# Mutations in a nanobody modelled against an anti-sigma factor antagonist

The target was the anti-sigma factor antagonist from Saccharothrix.

Target sequence: MTALEPDLRTRVDVADGGRAVLLHVRGEVDQGAVERLDWAFTEAVGTATRVGARLLLVELGEVEYFASVGMTALLHAQERADRCGVELVVVAPARHLVTTLLAMTGLDTVIRVVHSADDALAEVDPGTPER

Starting nanobody, numbered sequentially along the chain: QVQLVESGGGSVQAGGSLRLSCAASGSISDFRNLGWFRQAPGKEREGVAALNRILGTTYYANSVKGRFTVSLDNAKNTVYLQMNSLKPEDTALYYCAAGKRYGKDLLTPESYDYWGQGTQVTVSA

A model of the two together, with the target as the first chain:
Amino acid sequence: MTALEPDLRTRVDVADGGRAVLLHVRGEVDQGAVERLDWAFTEAVGTATRVGARLLLVELGEVEYFASVGMTALLHAQERADRCGVELVVVAPARHLVTTLLAMTGLDTVIRVVHSADDALAEVDPGTPER
Amino acid sequence: QVQLVESGGGSVQAGGSLRLSCAASGSISDFRNLGWFRQAPGKEREGVAALNRILGTTYYANSVKGRFTVSLDNAKNTVYLQMNSLKPEDTALYYCAAGKRYGKDLLTPESYDYWGQGTQVTVSA
């Protein structure tokens, strides 16, 4: 029995004293859920702009399924965030299906991925790469 | 498309200072990655200094840390490279570069989509 409605849940929180916004995504990201996901991205970026946050953390570690439309939605959200002065970062455990998918497609070279929210927050000034 | 035009190059004695400017014909607010590269005769182009425009984070090659500073003036749509305590080894053609999307290492050319024509910096002993 296939679900007739998407079981996608999203929540936007303001964190780190207003310096970051967290978008929590849980459930399945498929064709039926992508419009709701796009709205959630729009809300999260808008929230970041309103509070002056430069960082948007997209928590995908509770996503159970992630179709190609979800990758397109991420790319569009990143483009929107960049234009609004917001750095979008995907948060997912190293062995999570989203992390694996982004690595296999090479999208992790164009979308920043970290394995915990604390890692992104700690990278506010990472310094010069070793040379 | 955007065009990047460098200026401020010239000749200076060792120990001197120069400030390079990179004016963009389009909006710099479309770019996350802003960087300066240089190429000396017979050598490969190397990253010198870079800035993540969104977070404000800066990156420097070890050879220039403490001497060079990259900065951005959003109102003038211009990126700067302040070069102090110049050495003959800094002699090179300096390029401004801009990239739209995330790049893991902003001191590598792969993080950039647009390049200027370069401005010459010559440092005499």

All structures and outcomes came from comparing computed interfaces, and none was measured.

1. The first candidate carried Thr58Ala/Tyr59Ile/Asp105Glu. In the binder's CDR2, Tyr59 had rested against target Pro126, Gly127 and Thr128, and Thr58 had grazed the latter two; Asp105 in CDR3 had no regular partner. Predicted affinity fell, and the starting design remained the parent sequence. No reliable complex was obtained, possibly because the aromatic packing was removed, although the mutations were not separated.

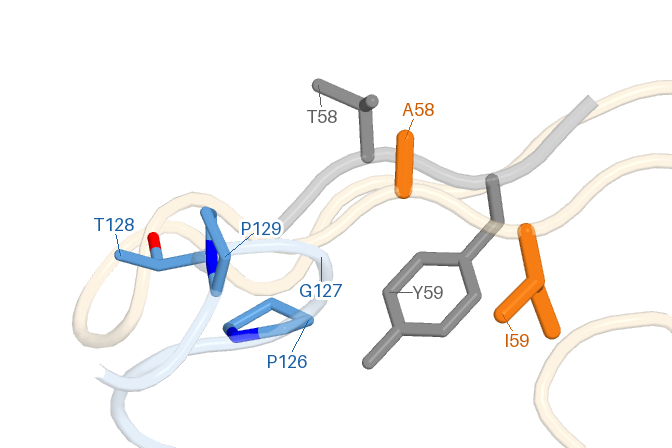
Tyr59Ile and Thr58Ala beside target Pro126 to Pro129, with old side chains gray, new ones orange and target residues blue. Each close-up shows one of several predicted models, with close polar atoms joined by dashes; the text follows the consensus of the predictions, so the two can differ.

2. Ile54Val shortened a CDR2 residue that had packed against target Asp82, Gly85, Val86 and Glu87 and formed a backbone hydrogen bond to target Arg54. Computed binding went down. The binder's placement became uncertain, suggesting that even one methyl group mattered to the fit.

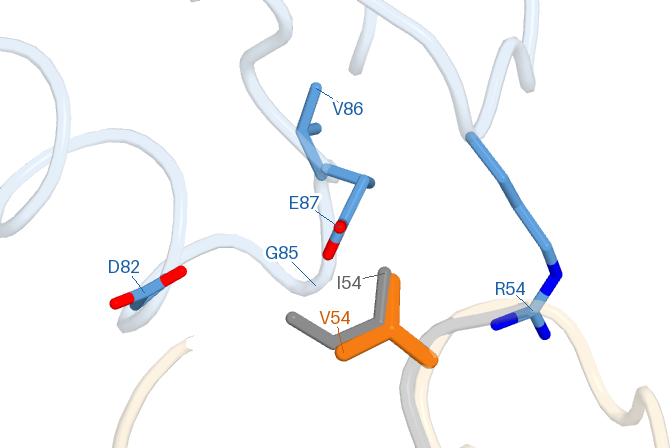
Ile54Val among target Arg54, Asp82 and Gly85 to Glu87.

3. Thr57Ser removed a methyl group from a CDR2 residue that had only brushed target Val124. The calculation favored this candidate, which became the parent sequence. Ser57 lightly touched target Glu123, and the binder shifted: its Asn52 gained a hydrogen bond to target Glu87, while its Ile54 left target Asp82 and Gly85. The unbranched serine may have let the loop settle into better polar contact.

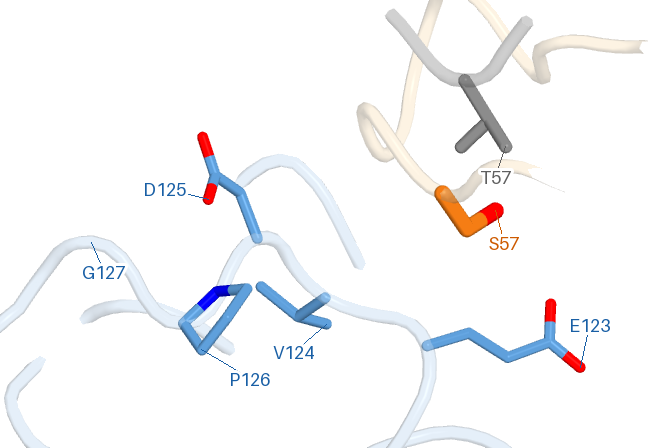
Thr57Ser alongside target Glu123 to Gly127.

4. Asn52Met/Ile54Met/Leu55Tyr altered three CDR2 residues that all contacted target Glu87, Asn52 through a hydrogen bond. Ile54 had also engaged target Arg54 and Val86, and binder Leu55 had met target Arg54 and the Asp125 backbone. Predicted affinity fell sharply, and the mutations were dropped. No dependable arrangement emerged. Methionine could not reproduce the amide's hydrogen bond, and the longer side chains may have crowded the site.

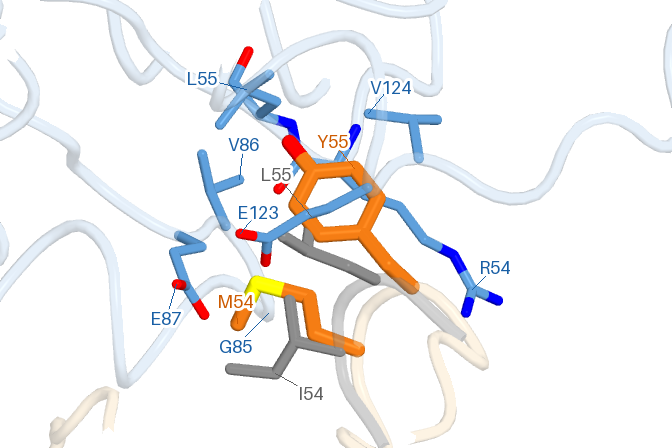
Leu55Tyr and Ile54Met, overlaid on the parent's pose, near target Arg54, Glu87 and Glu123.

5. Gly103Ser/Lys104Asn/Asp105Asn changed a CDR3 stretch with no persistent target contact. It was strongly disfavored by the calculation and set aside. The binder could not be placed with confidence. Lost contacts did not explain this, though the loop's shape may have changed.

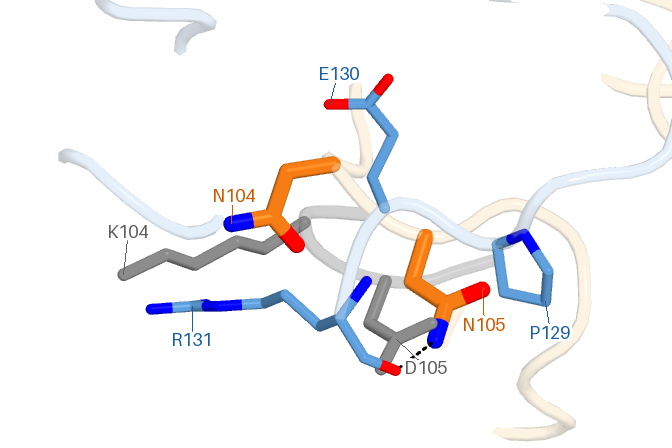
Lys104Asn and Asp105Asn with target Pro129, Glu130 and Arg131.

6. In Tyr59Val/Asp113Ser, the replaced tyrosine had by now been hydrogen bonded to target Glu123, whereas the CDR3 aspartate had no stable partner. Computed binding went up, and both mutations entered the parent sequence. Neither new residue held a steady contact, but target Glu123 gained a hydrogen bond from binder Ser57 and packing from binder Leu55. Removing the ring perhaps opened the glutamate to these neighbors, although the lost negative charge could also have contributed.

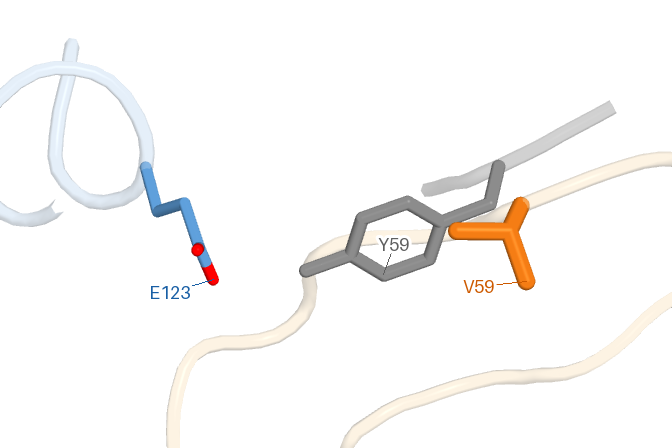
Tyr59Val near target Glu123.

7. Asn33Tyr/Thr108Pro replaced residues in CDR1 and CDR3 that had not consistently reached the target. Predicted affinity fell steeply, so the parent sequence was kept. The complex was poorly defined, and the contacts offered no explanation; proline may have constrained CDR3 unfavorably.

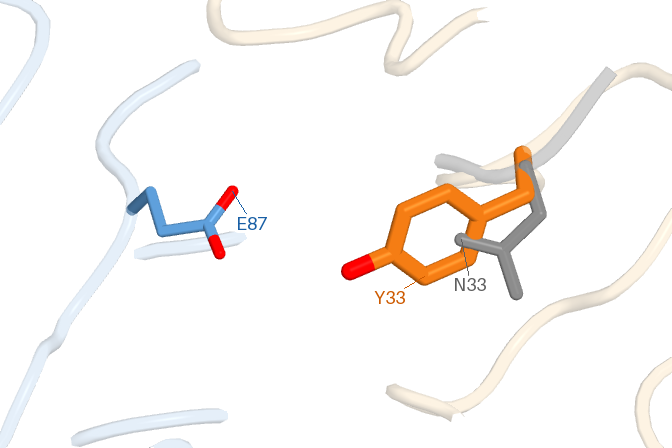
Asn33Tyr near target Glu87.

8. Ile54Tyr/Ser57Ala changed the isoleucine lying on target Gly85, Val86 and Glu87 and the serine bonded to target Glu123. The calculation strongly disfavored the pair, which was discarded. No trustworthy binding mode was found. Alanine lacked the bonding hydroxyl, and tyrosine may have been too bulky for the isoleucine's site.

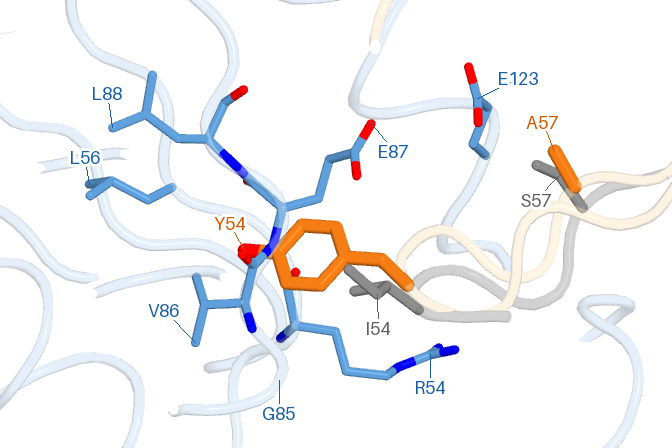
Ile54Tyr and Ser57Ala, overlaid on the parent's pose, with target Arg54, Gly85 to Leu88 and Glu123.

9. Ile54Val/Tyr102Phe trimmed two side chains. Ile54 had covered target Gly85 to Glu87, and Tyr102 in CDR3 had lain along target Thr109, Val110, Ile111 and Arg112. Computed binding went far down, and neither mutation was retained. The docking was uncertain. Valine had already been disfavored alone in an earlier parent, so the cost of removing the tyrosine hydroxyl remained unresolved.

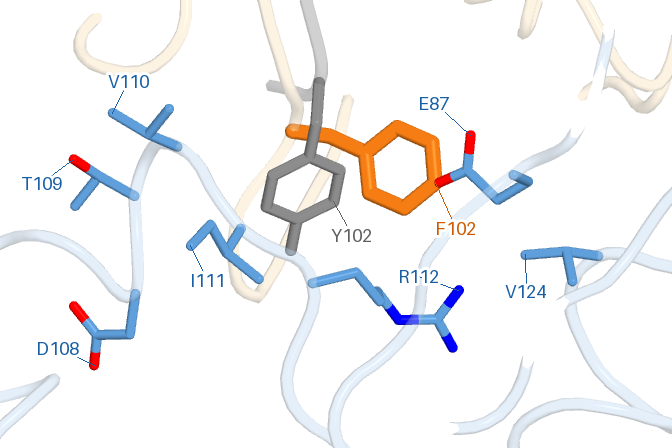
Tyr102Phe beside target Glu87 and Asp108 to Arg112.

10. Ile54Leu/Gly103Ala/Lys104Asn moved the branch point of the side chain on target Gly85 to Glu87 and altered CDR3, where Gly103 had no fixed partner and Lys104 just reached target Asp108. A large fall in predicted affinity left the parent sequence unchanged. The candidate had no well-defined position, perhaps reflecting poorer packing or the loss of a positive charge near the aspartate.

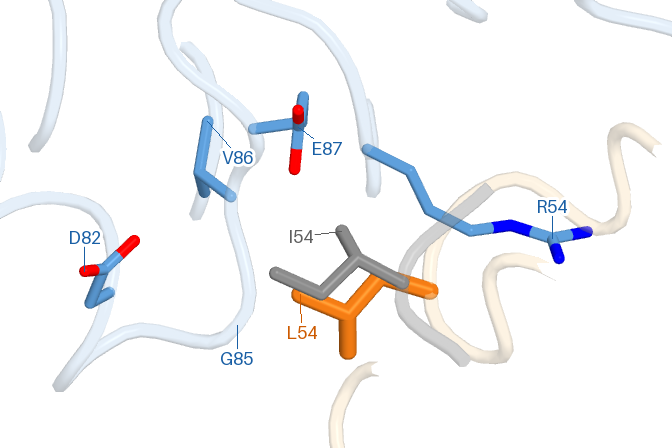
Ile54Leu with target Arg54, Asp82 and Gly85 to Glu87.

11. Ile54Arg/Gly56Val/Ser57Asn remodelled CDR2. Ile54 had sat on target Gly85 to Glu87, Gly56 had skimmed target Arg54, Thr128 and Pro129, and Ser57 had bonded to target Glu123. The candidate was heavily disfavored by the calculation and was not kept. No convincing complex formed. A charge at a packing position, or added bulk at the glycine, could have disturbed the loop.

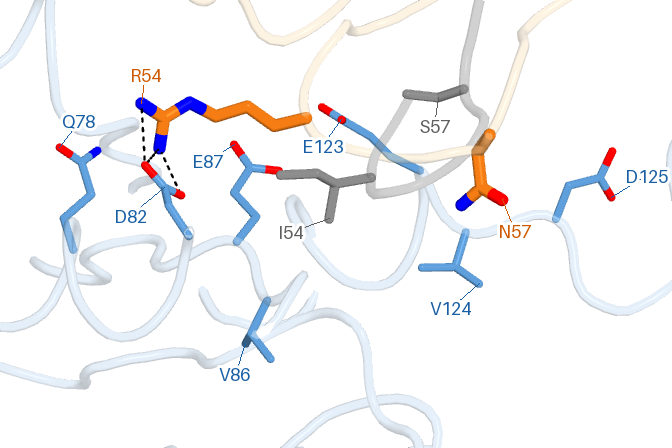
Ile54Arg and Ser57Asn near target Asp82, Val86, Glu87 and Glu123.

12. Asn33Tyr/Gly99Ser/Gly103Pro replaced three residues without lasting target contacts. Predicted affinity rose, and all three joined the parent sequence. Of the new residues only Tyr33 reached the target, grazing its Arg112, but the binder repositioned. Binder Arg32 traded its salt bridge with target Glu87 for one with Asp82 and escaped the like charge of target Arg112. Binder Leu55 gained packing on the target's own Leu55, and binder Arg101 on target Thr109. Reduced repulsion and a stiffer CDR3 were plausible causes, but no single mutation could be credited. Tyr33, also present in candidate 7, was evidently acceptable in this setting.

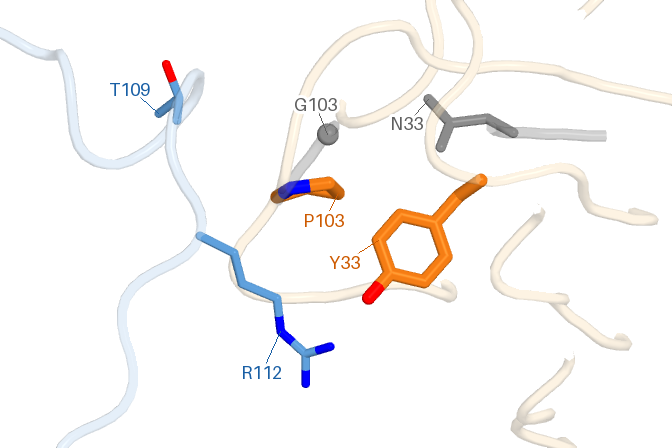
Asn33Tyr and Gly103Pro with target Thr109 and Arg112.

13. Gly56Asp/Ser57Asn/Arg101Gly involved a glycine now lacking a regular partner, the serine bonded to target Glu123 and the arginine resting on target Thr109. Computed binding went down markedly, and the parent sequence stood. The binder's orientation was unresolved. Both contacts may have suffered, and the new aspartate may have been repelled by nearby acidic target residues.

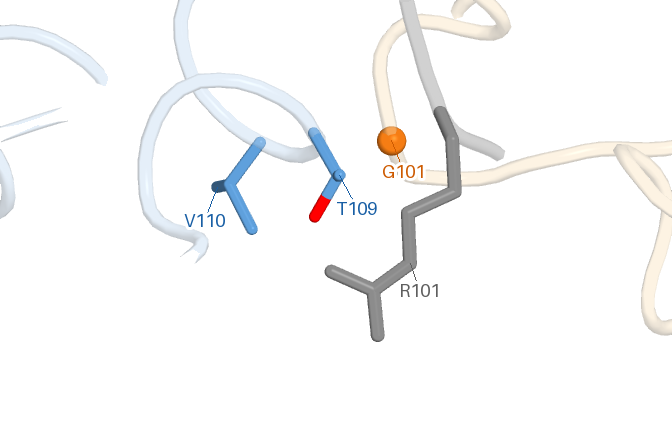
Arg101Gly beside target Thr109 and Val110.

14. Ile54Leu was then tested alone, replacing a residue that packed against target Val86 and Glu87 and made a backbone hydrogen bond to target Arg54. Predicted affinity fell greatly, and isoleucine was retained. Leucine preserved the hydrogen bond and the Glu87 contact but lay on target Gly85 instead of Val86. Because the two side chains are isomers, the result pointed to shape as more important than hydrophobicity alone.

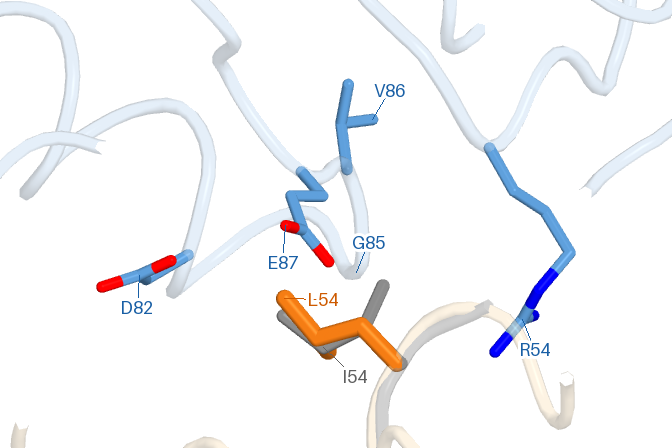
Ile54Leu among target Arg54, Asp82, Gly85, Val86 and Glu87.

15. Arg101Gly/Tyr102Trp/Pro103Ser changed adjacent CDR3 residues. Arg101 had touched target Thr109, while Pro103 had no steady partner. Tyr102 had packed along target Glu87 and Thr109 to Arg112, hydrogen bonding to Glu87 and, backbone to backbone, to Thr109. The calculation strongly disfavored the set, and it was dropped. In a shifted complex, Trp102 kept only packing on Thr109 and Arg112, Gly101 and Ser103 held no contacts, and binder Arg32 regained its salt bridge to target Glu87. The indole probably fitted less well, though a looser loop could also have been responsible.

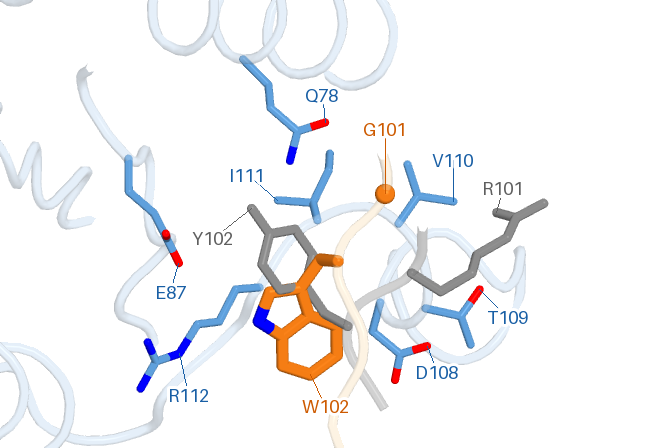
Tyr102Trp and Arg101Gly near target Gln78, Glu87 and Asp108 to Arg112.

16. Tyr33Arg placed a positive charge where the CDR1 tyrosine had brushed target Arg112. Computed binding went down, so tyrosine stayed. Arg33 formed a salt bridge with target Glu87 but lay close to the positive Arg112. Binder Asn52 gained a hydrogen bond to target Glu123, while binder Tyr102 lost its bond to Glu87 and its packing on target Thr109. Repulsion and the disturbed tyrosine apparently outweighed the gains.

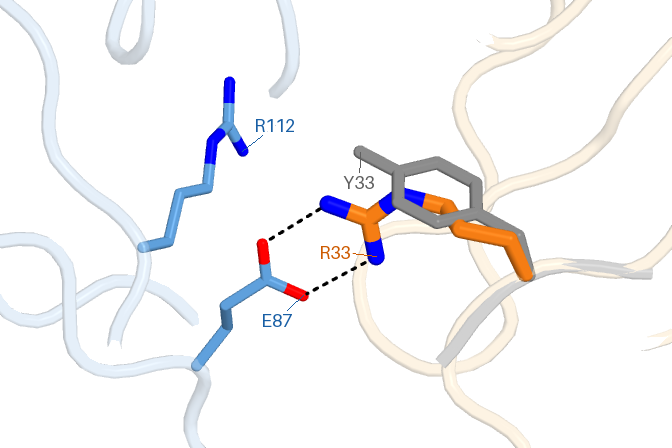
Tyr33Arg with target Glu87 and Arg112.

17. Ser57Gln/Tyr102Lys replaced the serine bonded to target Glu123 and the tyrosine spanning target Glu87 and Thr109 to Arg112. Predicted affinity fell sharply, and the pair was rejected. No reliable placement resulted. Lysine lacked the ring's flat surface and may have been repelled by Arg112, while glutamine may have been too long to replace serine.

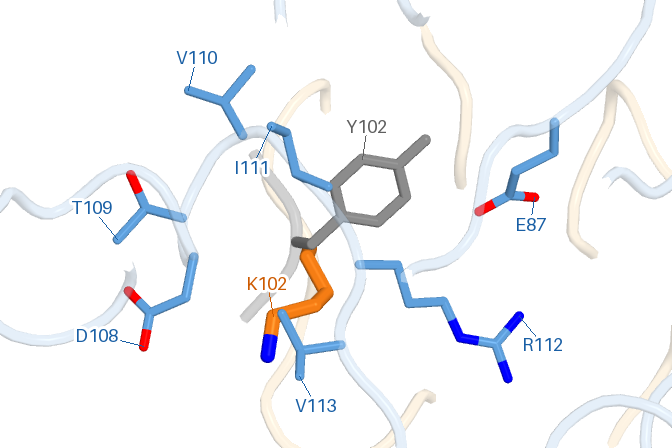
Tyr102Lys beside target Glu87 and Asp108 to Val113.

The best design overall was candidate 12, which carried Asn33Tyr/Thr57Ser/Tyr59Val/Gly99Ser/Gly103Pro/Asp113Ser. Its interface was predicted with confidence, and its computed binding was far above that of the starting nanobody.

Final sequence: QVQLVESGGGSVQAGGSLRLSCAASGSISDFRYLGWFRQAPGKEREGVAALNRILGSTVYANSVKGRFTVSLDNAKNTVYLQMNSLKPEDTALYYCAASKRYPKDLLTPESYSYWGQGTQVTVSA

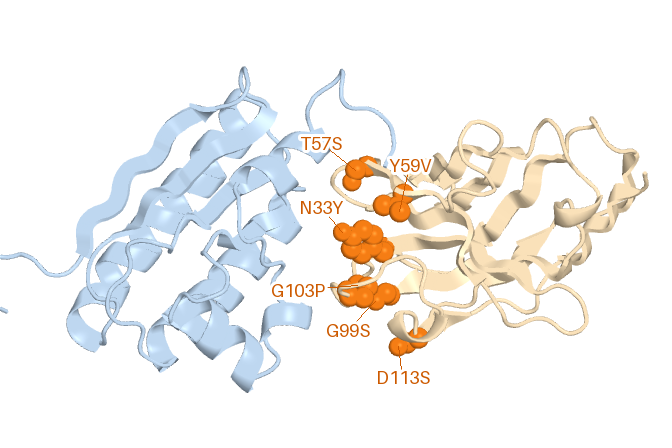
The final complex, with the target pale blue, the binder pale orange and side chains differing from the start as orange spheres.

The predictions favored a binder that engaged target Glu87 from both CDR2 and CDR3. In CDR2, this meant an amide at Asn52 to bond to Glu87, the β-branched Ile54 against target Val86 and Glu87, an aliphatic Leu55 on target Arg54, Leu55, Glu87 and Glu123, and a small hydroxyl side chain at Ser57 for Glu123. In CDR3, Tyr102 combined aromatic packing along target Thr109 to Arg112 with a hydrogen bond to Glu87. Among these, only positions 54 and 57 were tested singly.

Around this core, binder Arg32 paired with target Asp82 and Gln78, Lys104 formed a salt bridge with target Asp108, and Arg101 rested on target Thr109. Binder Val59 and framework Tyr60 met the target's terminal Glu130 and Arg131.

The calculation disfavored every candidate that replaced Ile54 or Tyr102, even conservatively, as well as those that added a positive charge near target Arg112. The candidates it favored changed peripheral residues and preserved the central side chains, apparently allowing them to seat better.